Engineer: The target is a MerR family transcriptional regulator from Actinomycetes.

Target sequence: MNDSPSPPPPASDGTTGVYSIAVAAELSGMSVQALRLYERKGLLQPQRTAGGTRRYSDTDIVRLRRIHKLIDDGINLTGIARVLGLEDDNTTIRGHNHNLRADNRTLRAQNSQLTTENADLRAASTNALQTTTDALTADPSSAKPATPRS

Starting minibinder: PPPLAFDEAAFRRFKRELGGDPSSYEELRRAERKAERNGATPEAQAALLRAEIRFLDDASRRFRRLFGGDADDDDFDDRFEEYIDRYEASEDL

A model of the two together, with the target as the first chain:
Amino acid sequence: MNDSPSPPPPASDGTTGVYSIAVAAELSGMSVQALRLYERKGLLQPQRTAGGTRRYSDTDIVRLRRIHKLIDDGINLTGIARVLGLEDDNTTIRGHNHNLRADNRTLRAQNSQLTTENADLRAASTNALQTTTDALTADPSSAKPATPRS
Amino acid sequence: PPPLAFDEAAFRRFKRELGGDPSSYEELRRAERKAERNGATPEAQAALLRAEIRFLDDASRRFRRLFGGDADDDDFDDRFEEYIDRYEASEDL
Repeated sequence: MNDSPSPPPPASDGTTGVYSIAVAAELSGMSVQALRLYERKGLLQPQRTAGGTRRYSDTDIVRLRRIHKLIDDGINLTGIARVLGLEDDNTTIRGHNHNLRADNRTLRAQNSQLTTENADLRAASTNALQTTTDALTADPSSAKPATPRS
Repeated sequence: PPPLAFDEAAFRRFKRELGGDPSSYEELRRAERKAERNGATPEAQAALLRAEIRFLDDASRRFRRLFGGDADDDDFDDRFEEYIDRYEASEDL
């Protein structure tokens, strides 16, 4: 009998749905009906099992606590949706900026290396031509193979 | 297969239960009228949201008392939402 437990969720970033709605309500300090209302209003989109049961992630719990604080501050539902959307956009933009800066550093390092390699190759080529020219003009009767010292 | 018949008798029990103490629904209705008169200011909308949550919590507690069910049960969720929709429609008439 292969009775292995389900593999642990792969998401170490806290996006895998692991909590029931009852547990999510306890962790967030809200009622079950509040969580259902927020989903209906589009503020939250929990994962669903194959049977349709809601499963909440650690990221969802953080978002629920954020919603609760905004409600306590007197912000209406439309305003909450706007704030959350802007925060999501800001996170995405910051992630993109981080990746672009990393790419830029890599490309600058590669360009510097190639520039150095091209300068070295050009210097070696010029030296080989000069060595050959010098040998032929200095003593035409005893020409040697024009192999520049590498 | 034909759709399952709506359980009218169970709904009437639920409606009677809410009607025995309609205070949370009456507070919701007052918050709705206030938000309409005041032009849906952010403050009025936030108060309306809180009144809506209080009513749903109250109605959910009474629904569970009458019919049982686990908060994690999607059949409970679907049936409860249907009863709330019908209750609101019946009280608007």

Analyst: All structures and binding effects discussed here are computed predictions, not measurements.

Engineer: What happens when the binder takes p.Glu43Gln in helix 3 and p.Asp72Glu in a loop?

Analyst: The pair is predicted to be harmless, with no real gain, so the starting design remains the template, our running best. Position 43 has no lasting contact either way. Asp72 hydrogen-bonds to the backbone of target Ile21 and Ala22, while the longer glutamate bonds to Ser20 instead. Binder Phe80 also loses contact with target Gln33.

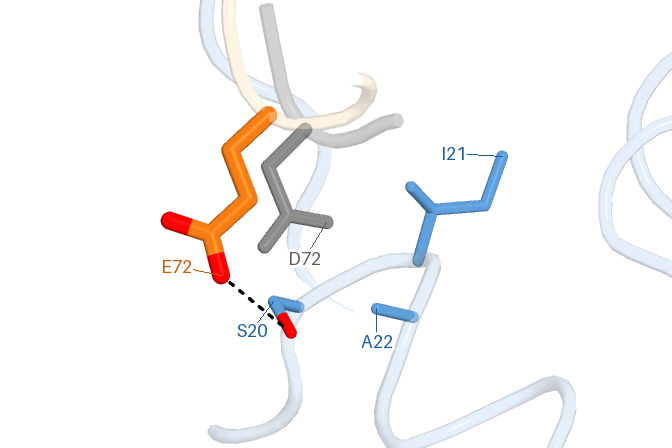
The replacement p.Asp72Glu near target Ser20, Ile21 and Ala22, with the old side chain gray, the new one orange and target residues blue. Only one of the repeated predictions is pictured each time, with dashes for its possible hydrogen bonds; a bond that most other predictions lack is treated as absent in the text.

Engineer: How about p.Leu56Ile in helix 3 with p.Phe80Gln in helix 4?

Analyst: That variant is inferior by the score and is dropped. Both original side chains rest against target Gln33, and the variant cannot be placed reliably. Altered branching at 56 or loss of the ring at 80 may spoil that fit, but this step cannot separate them.

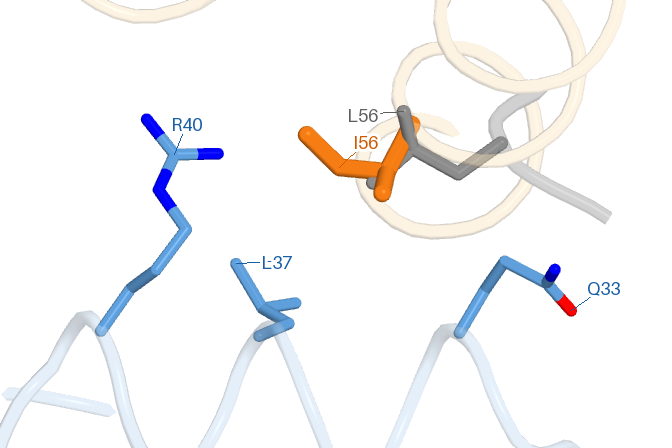
Binder p.Leu56Ile beside target Gln33, Leu37 and Arg40.

Engineer: And p.Asp74Asn alone, in helix 4?

Analyst: It is predicted to be helpful and enters the template. Aspartate hydrogen-bonds to the backbone of target Thr53; asparagine bonds to the backbone of Gly51 and lies against Gly52. An amide can donate hydrogen bonds as well as accept them, which may suit this stretch of backbone.

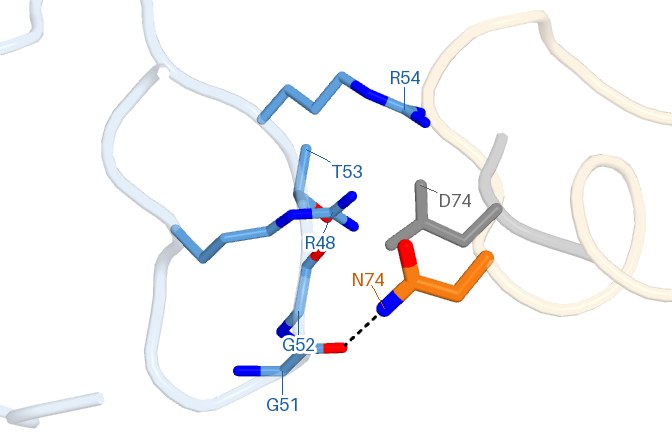
The replacement p.Asp74Asn with target Gly51, Gly52 and Thr53.

Engineer: What comes of combining p.Ser60Asn, p.Asp72Glu and p.Phe76Tyr?

Analyst: Together they are predicted to be harmful, so the template stands. There, binder Ser60 hydrogen-bonds to target Gln33, Asp72 bonds to the backbone of target Ile21, and Phe76 grazes target Arg36. The variant's placement is uncertain. Glu72 is tolerated in the earlier pair, which casts some suspicion on the other replacements, though the background differs.

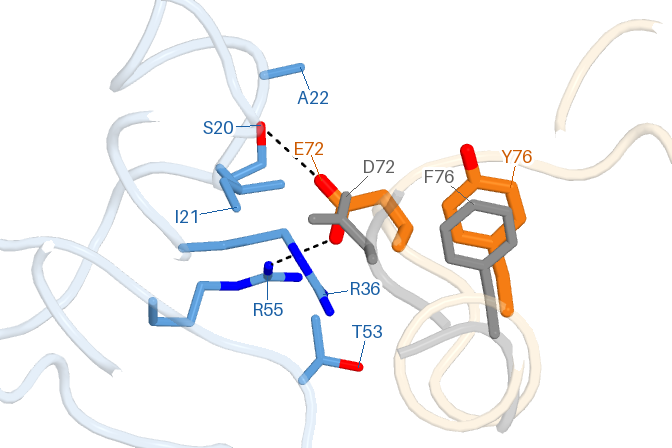
Binder p.Asp72Glu and p.Phe76Tyr near target Ser20, Ile21, Ala22 and Arg36.

Engineer: Suppose we take p.Gln45Arg, p.Leu49Arg and p.Asp72Asn.

Analyst: The result is far inferior by the score and is discarded. In the template, Gln45 touches target Asn76, Asp72 bonds to the backbone of target Ile21, and Leu49 nestles among target Leu37, Ile71 and Leu77. No dependable binding arrangement emerges for the variant. Putting a charge into that hydrophobic patch is a plausible cause, although it is not isolated.

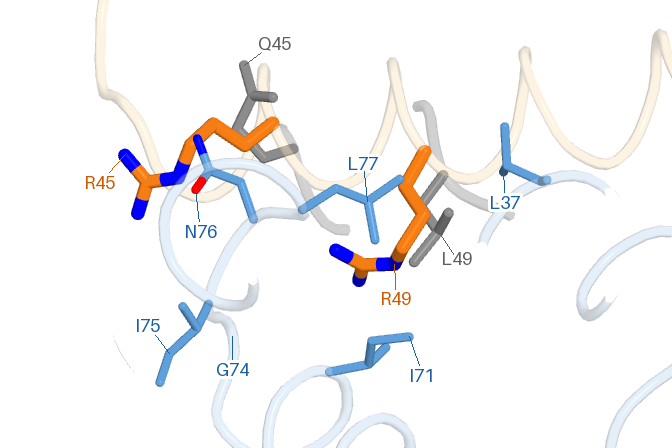
The replacements p.Leu49Arg and p.Gln45Arg with target Leu37, Ile71, Asn76 and Leu77.

Engineer: What about the helix 3 neighbors p.Leu56Phe and p.Asp57Lys?

Analyst: They are predicted to be very harmful, and neither is kept. Leu56 and Asp57 both lie against target Gln33, and Asp57 hydrogen-bonds to target Ser31. The variant has no trustworthy placement. Lysine cannot accept that hydrogen bond, and phenylalanine adds bulk, so either could contribute.

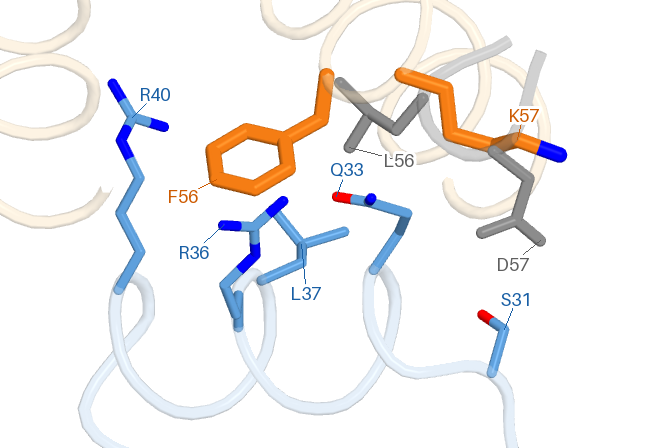
Binder p.Leu56Phe and p.Asp57Lys facing target Ser31, Gln33 and Leu37.

Engineer: How do p.Gln45Glu in helix 3 and p.Asp77Leu in helix 4 fare?

Analyst: This design is superior by the score and becomes the template. Glu45 keeps the contact with target Asn76 and adds a hydrogen bond to it. Leu77 still leans on target Arg36 but gives up aspartate's salt bridges to Arg36 and Arg54. Binder Ser60 loses its hydrogen bond to target Gln33, and binder Asn74 loses its hold on target Gly51 and Gly52. The new bond or nonpolar contact along the arginine may outweigh these losses; the credit belongs to the pair.

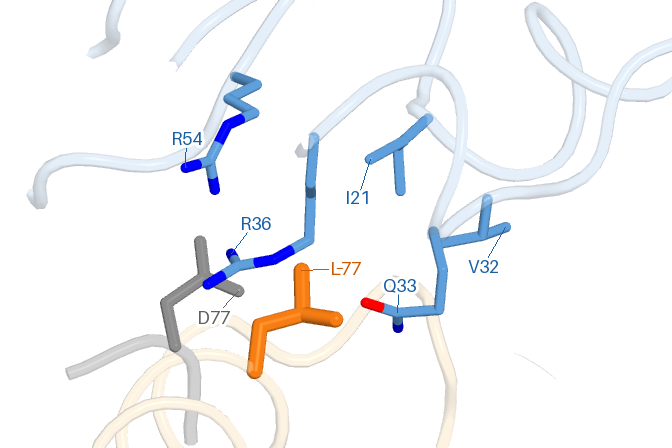
The replacement p.Asp77Leu among target Val32, Arg36 and Arg54.

Engineer: Does p.Ala9Glu in helix 1 matter?

Analyst: It is predicted to be harmless but brings no advantage, so it is left out. Neither side chain engages the target, which probably explains why the added charge matters so little.

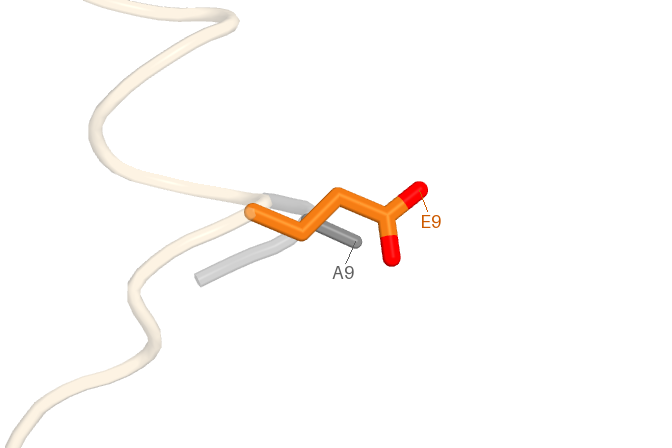
Binder p.Ala9Glu, with no target residue near enough to draw.

Engineer: What do p.Ala46Ser, p.Glu81Gln and p.Asp85Asn do?

Analyst: By the score they are far inferior, and the template is unchanged. Ser46 touches target Gly74 just as alanine does. In helix 4, Glu81 forms salt bridges with target Arg36 and Arg40, whereas glutamine offers only a hydrogen bond to Arg40. Asn85 loses aspartate's faint contact with that same arginine. Removing negative charge opposite these arginines is a likely cost, though the serine may contribute.

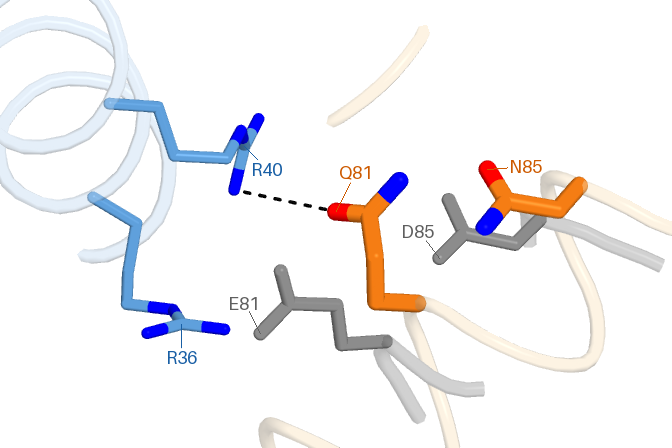
The replacements p.Glu81Gln and p.Asp85Asn opposite target Arg36 and Arg40.

Engineer: And p.Pro42Lys, p.Ile53Leu and p.Asn74Asp together?

Analyst: The combination is predicted to be harmful and is set aside. Lys42 meets target Gly74, which proline only brushes, and Leu53 keeps target Ala34 but trades Tyr38 for Leu37. Asp74 replaces asparagine's fleeting contacts with a salt bridge and a backbone hydrogen bond to target Arg54. The binder shifts, gaining salt bridges through its Asp78 and Glu88 but losing hydrogen bonds from its Glu45, Asp57 and Asp72 to target Asn76, Ser31 and Ala22, respectively. The extra charge pairs apparently fail to compensate.

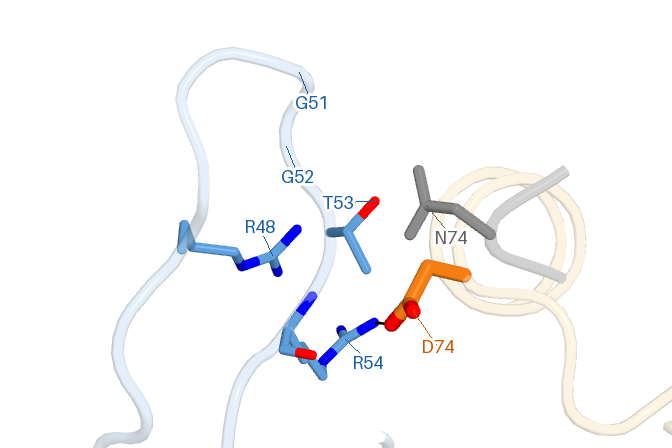
Binder p.Asn74Asp beside target Arg48, Thr53 and Arg54.

Engineer: What follows from p.Glu52Val, p.Leu56Val and p.Leu77Ala?

Analyst: A far inferior design by the score, which is not kept. In the template, Glu52 and Leu56 cover target Leu37, Leu56 also meets target Gln33, and Leu77 rests on target Arg36. Every replacement shortens a side chain, so lost packing may explain why the variant finds no convincing position.

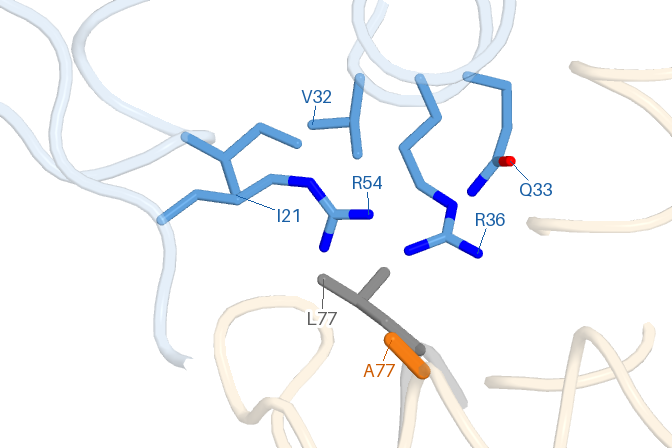
The replacement p.Leu77Ala near target Val32, Arg36 and Arg54, with the variant laid onto the earlier design's pose.

Engineer: Consider p.Leu4Pro in a loop, with p.Asn74Glu and p.Phe76Lys in helix 4.

Analyst: These are predicted to be helpful, and all join the template. Where asparagine only skims the target, Glu74 forms salt bridges with its Arg36 and Arg54 and lies against its Thr53. Binder Leu77 also gains contact with target Val32. Positions 4 and 76 have no persistent contact before or after, making glutamate the likeliest contributor, without proof. Aspartate carries the same charge yet appears in less favored designs, so reach may matter.

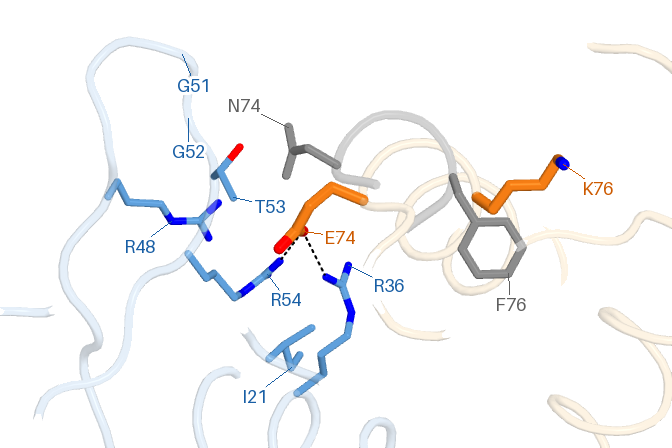
Binder p.Asn74Glu and p.Phe76Lys with target Arg36, Thr53 and Arg54.

Engineer: What if we make p.Asp72Tyr and p.Glu74Met?

Analyst: That step is predicted to be very harmful and is not adopted. Asp72 hydrogen-bonds to target Ser20 and the backbone of Ala22, while Glu74 pairs with target Arg36 and Arg54. The variant cannot be positioned with confidence. Exchanging both carboxylates for uncharged, largely nonpolar groups probably leaves those polar partners unsatisfied.

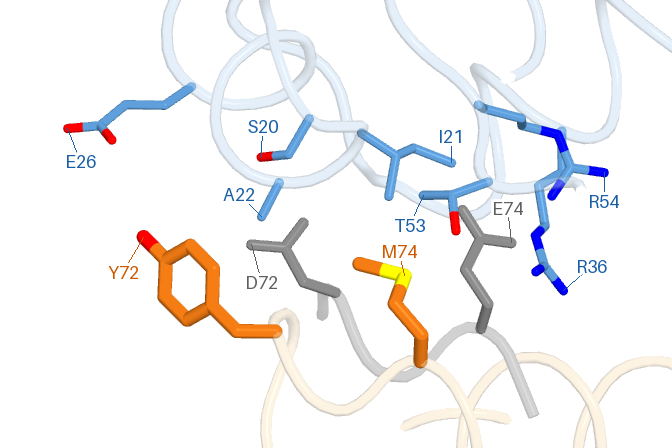
The replacements p.Asp72Tyr and p.Glu74Met near target Ser20, Ala22, Arg36 and Arg54.

Engineer: How does helix 4 respond to p.Glu74Pro, p.Leu77Phe and p.Glu81Ser?

Analyst: The variant is far inferior by the score, so the template holds. Pro74 still touches target Thr53, but the salt bridges from positions 74 and 81 disappear. Phe77 keeps target Arg36 and exchanges Val32 for Ile21 and Arg54. The binder moves, and although its Asp78 gains salt bridges, its Glu45 and Asp57 lose their hydrogen bonds to target Asn76 and Ser31. Lost charge, added bulk and proline's effect on the helix are all possible causes.

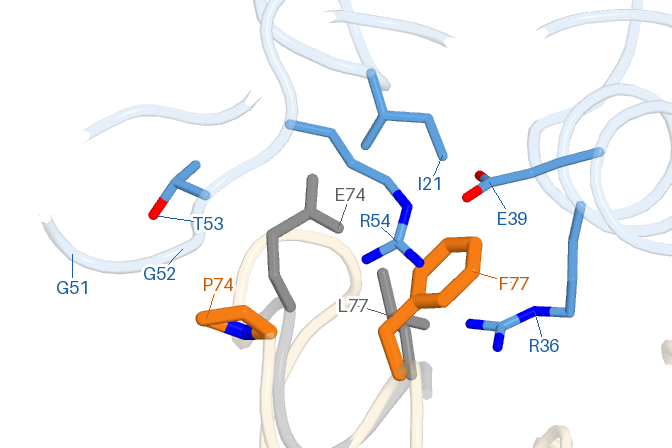
Binder p.Leu77Phe and p.Glu74Pro near target Ile21, Arg36, Thr53 and Arg54, with the old binder laid onto the new pose.

Engineer: And p.Glu88Phe, further along that helix?

Analyst: It comes out superior by the score and is carried into the template. Neither residue makes sustained contact with the target. Elsewhere, binder Glu74 gains a hydrogen bond to the backbone of target Arg54, while binder Glu52 loses a salt bridge to target Lys41 and binder Leu77 leaves target Val32. These contacts do not clearly explain the gain.

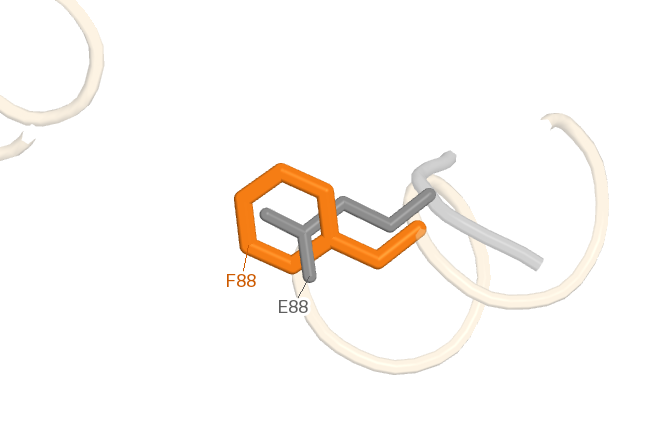
The replacement p.Glu88Phe, with no target residue close enough to show.

Engineer: What about p.Pro42Met, p.Leu49Phe and p.Leu56Phe?

Analyst: The set is predicted to be very harmful and is dropped. Met42 touches target Asn76 as proline does. Phe49 keeps target Ile71 and Leu77, loses Leu37 and reaches Tyr38, Lys41 and Ile80. Phe56 moves from target Gln33 to Leu37 and Arg40, and binder Ile53 loses target Ala34. Despite new contacts, the rings may disturb how helix 3 sits.

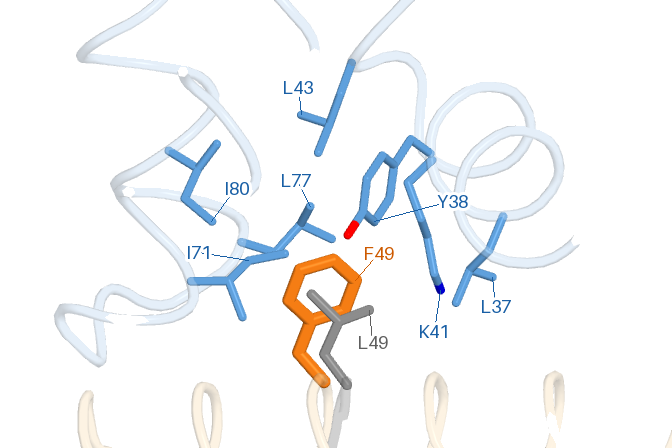
Binder p.Leu49Phe among target Leu37, Tyr38, Lys41, Ile71, Leu77 and Ile80.

Engineer: What does p.Leu49Phe do by itself?

Analyst: Alone it is inferior by the score, though less severely, and leucine stays. The ring retains target Leu37, Ile71 and Leu77 and adds Tyr38 and Lys41, but binder Pro42 loses target Asn76 and binder Ile53 loses target Leu37. This suggests that the patch suits leucine's size, and that the other replacements add to the damage in the preceding step.

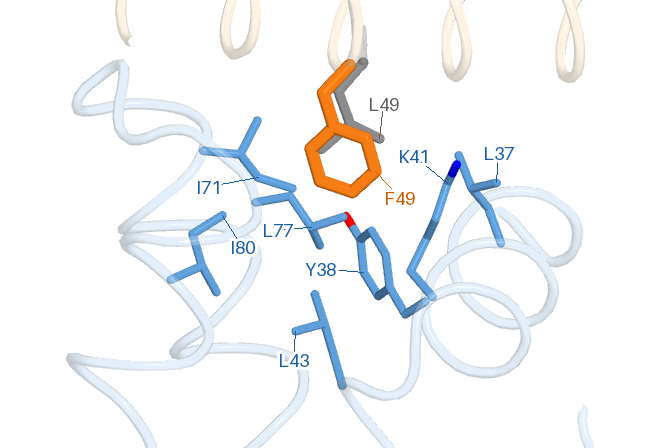
The single replacement p.Leu49Phe with target Leu37, Tyr38, Lys41, Ile71 and Leu77.

Engineer: And p.Asp57Leu by itself?

Analyst: It is predicted to be very harmful, so aspartate stays. Leucine cannot make the hydrogen bond to target Ser31 and only grazes Ser31 and Gln33. Salt bridges gained by binder Glu52 and Asp78 do not rescue it. A hydrogen-bond acceptor seems important here, which also fits the earlier result with lysine.

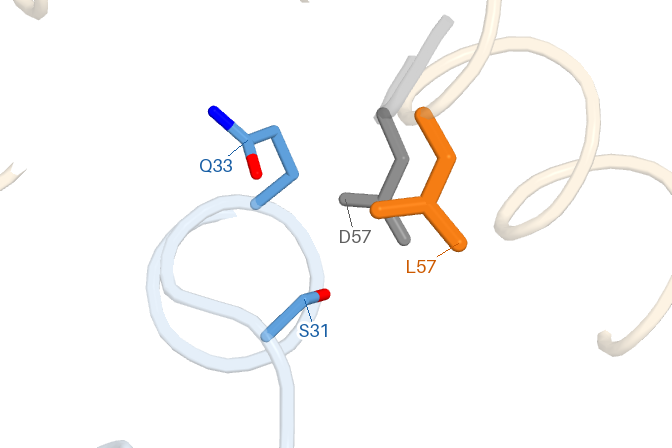
Binder p.Asp57Leu beside target Ser31 and Gln33.

Engineer: Which design is best overall?

Analyst: The template completed by p.Glu88Phe, which is far superior to the start by the score and has a confidently predicted interface. Relative to the start, it also carries p.Leu4Pro, p.Gln45Glu, p.Asp74Glu, p.Phe76Lys and p.Asp77Leu.

Final sequence: PPPPAFDEAAFRRFKRELGGDPSSYEELRRAERKAERNGATPEAEAALLRAEIRFLDDASRRFRRLFGGDADDEDKLDRFEEYIDRYFASEDL

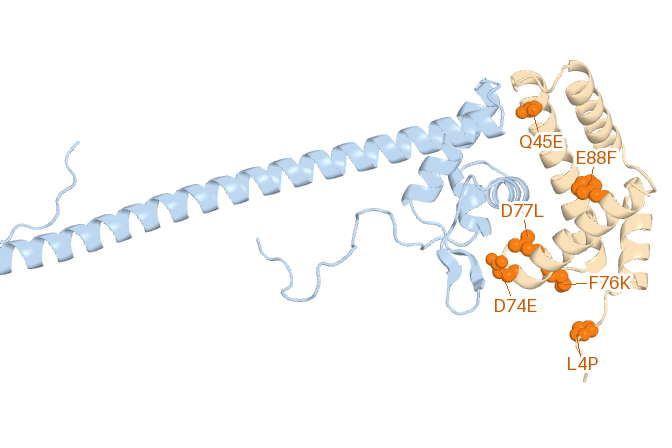
The whole final complex, with the target pale blue, the binder pale orange and side chains that differ from the start as orange spheres.

Engineer: So what does this target want from a binder?

Analyst: Along binder helix 3, the predictions favor medium-sized aliphatic side chains: Leu49 against target Leu37, Ile71 and Leu77, Ile53 against target Ala34, Leu37 and Tyr38, and Leu56 against target Gln33, which binder Ser60 and Phe80 also touch. They favor hydrogen-bond acceptors around that patch, with Asp57 for target Ser31, Glu45 for target Asn76, and the loop's Asp72 for target Ser20 and the Ala22 backbone.

On helix 4, they favor leucine at 77 and acids facing the target's arginines: Glu74 for Arg54, Glu81 for Arg36 and Asp85 for Arg40. Phe88 is favored without a clear reason.

The evidence on individual residues is firmest at 49 and 57, where single replacements argue against phenylalanine and leucine, respectively. Combined replacements also argue against putting charge into the hydrophobic patch, shortening the packing side chains or removing the acids opposite the arginines. Extra contacts are not favored when they come at the expense of the existing fit.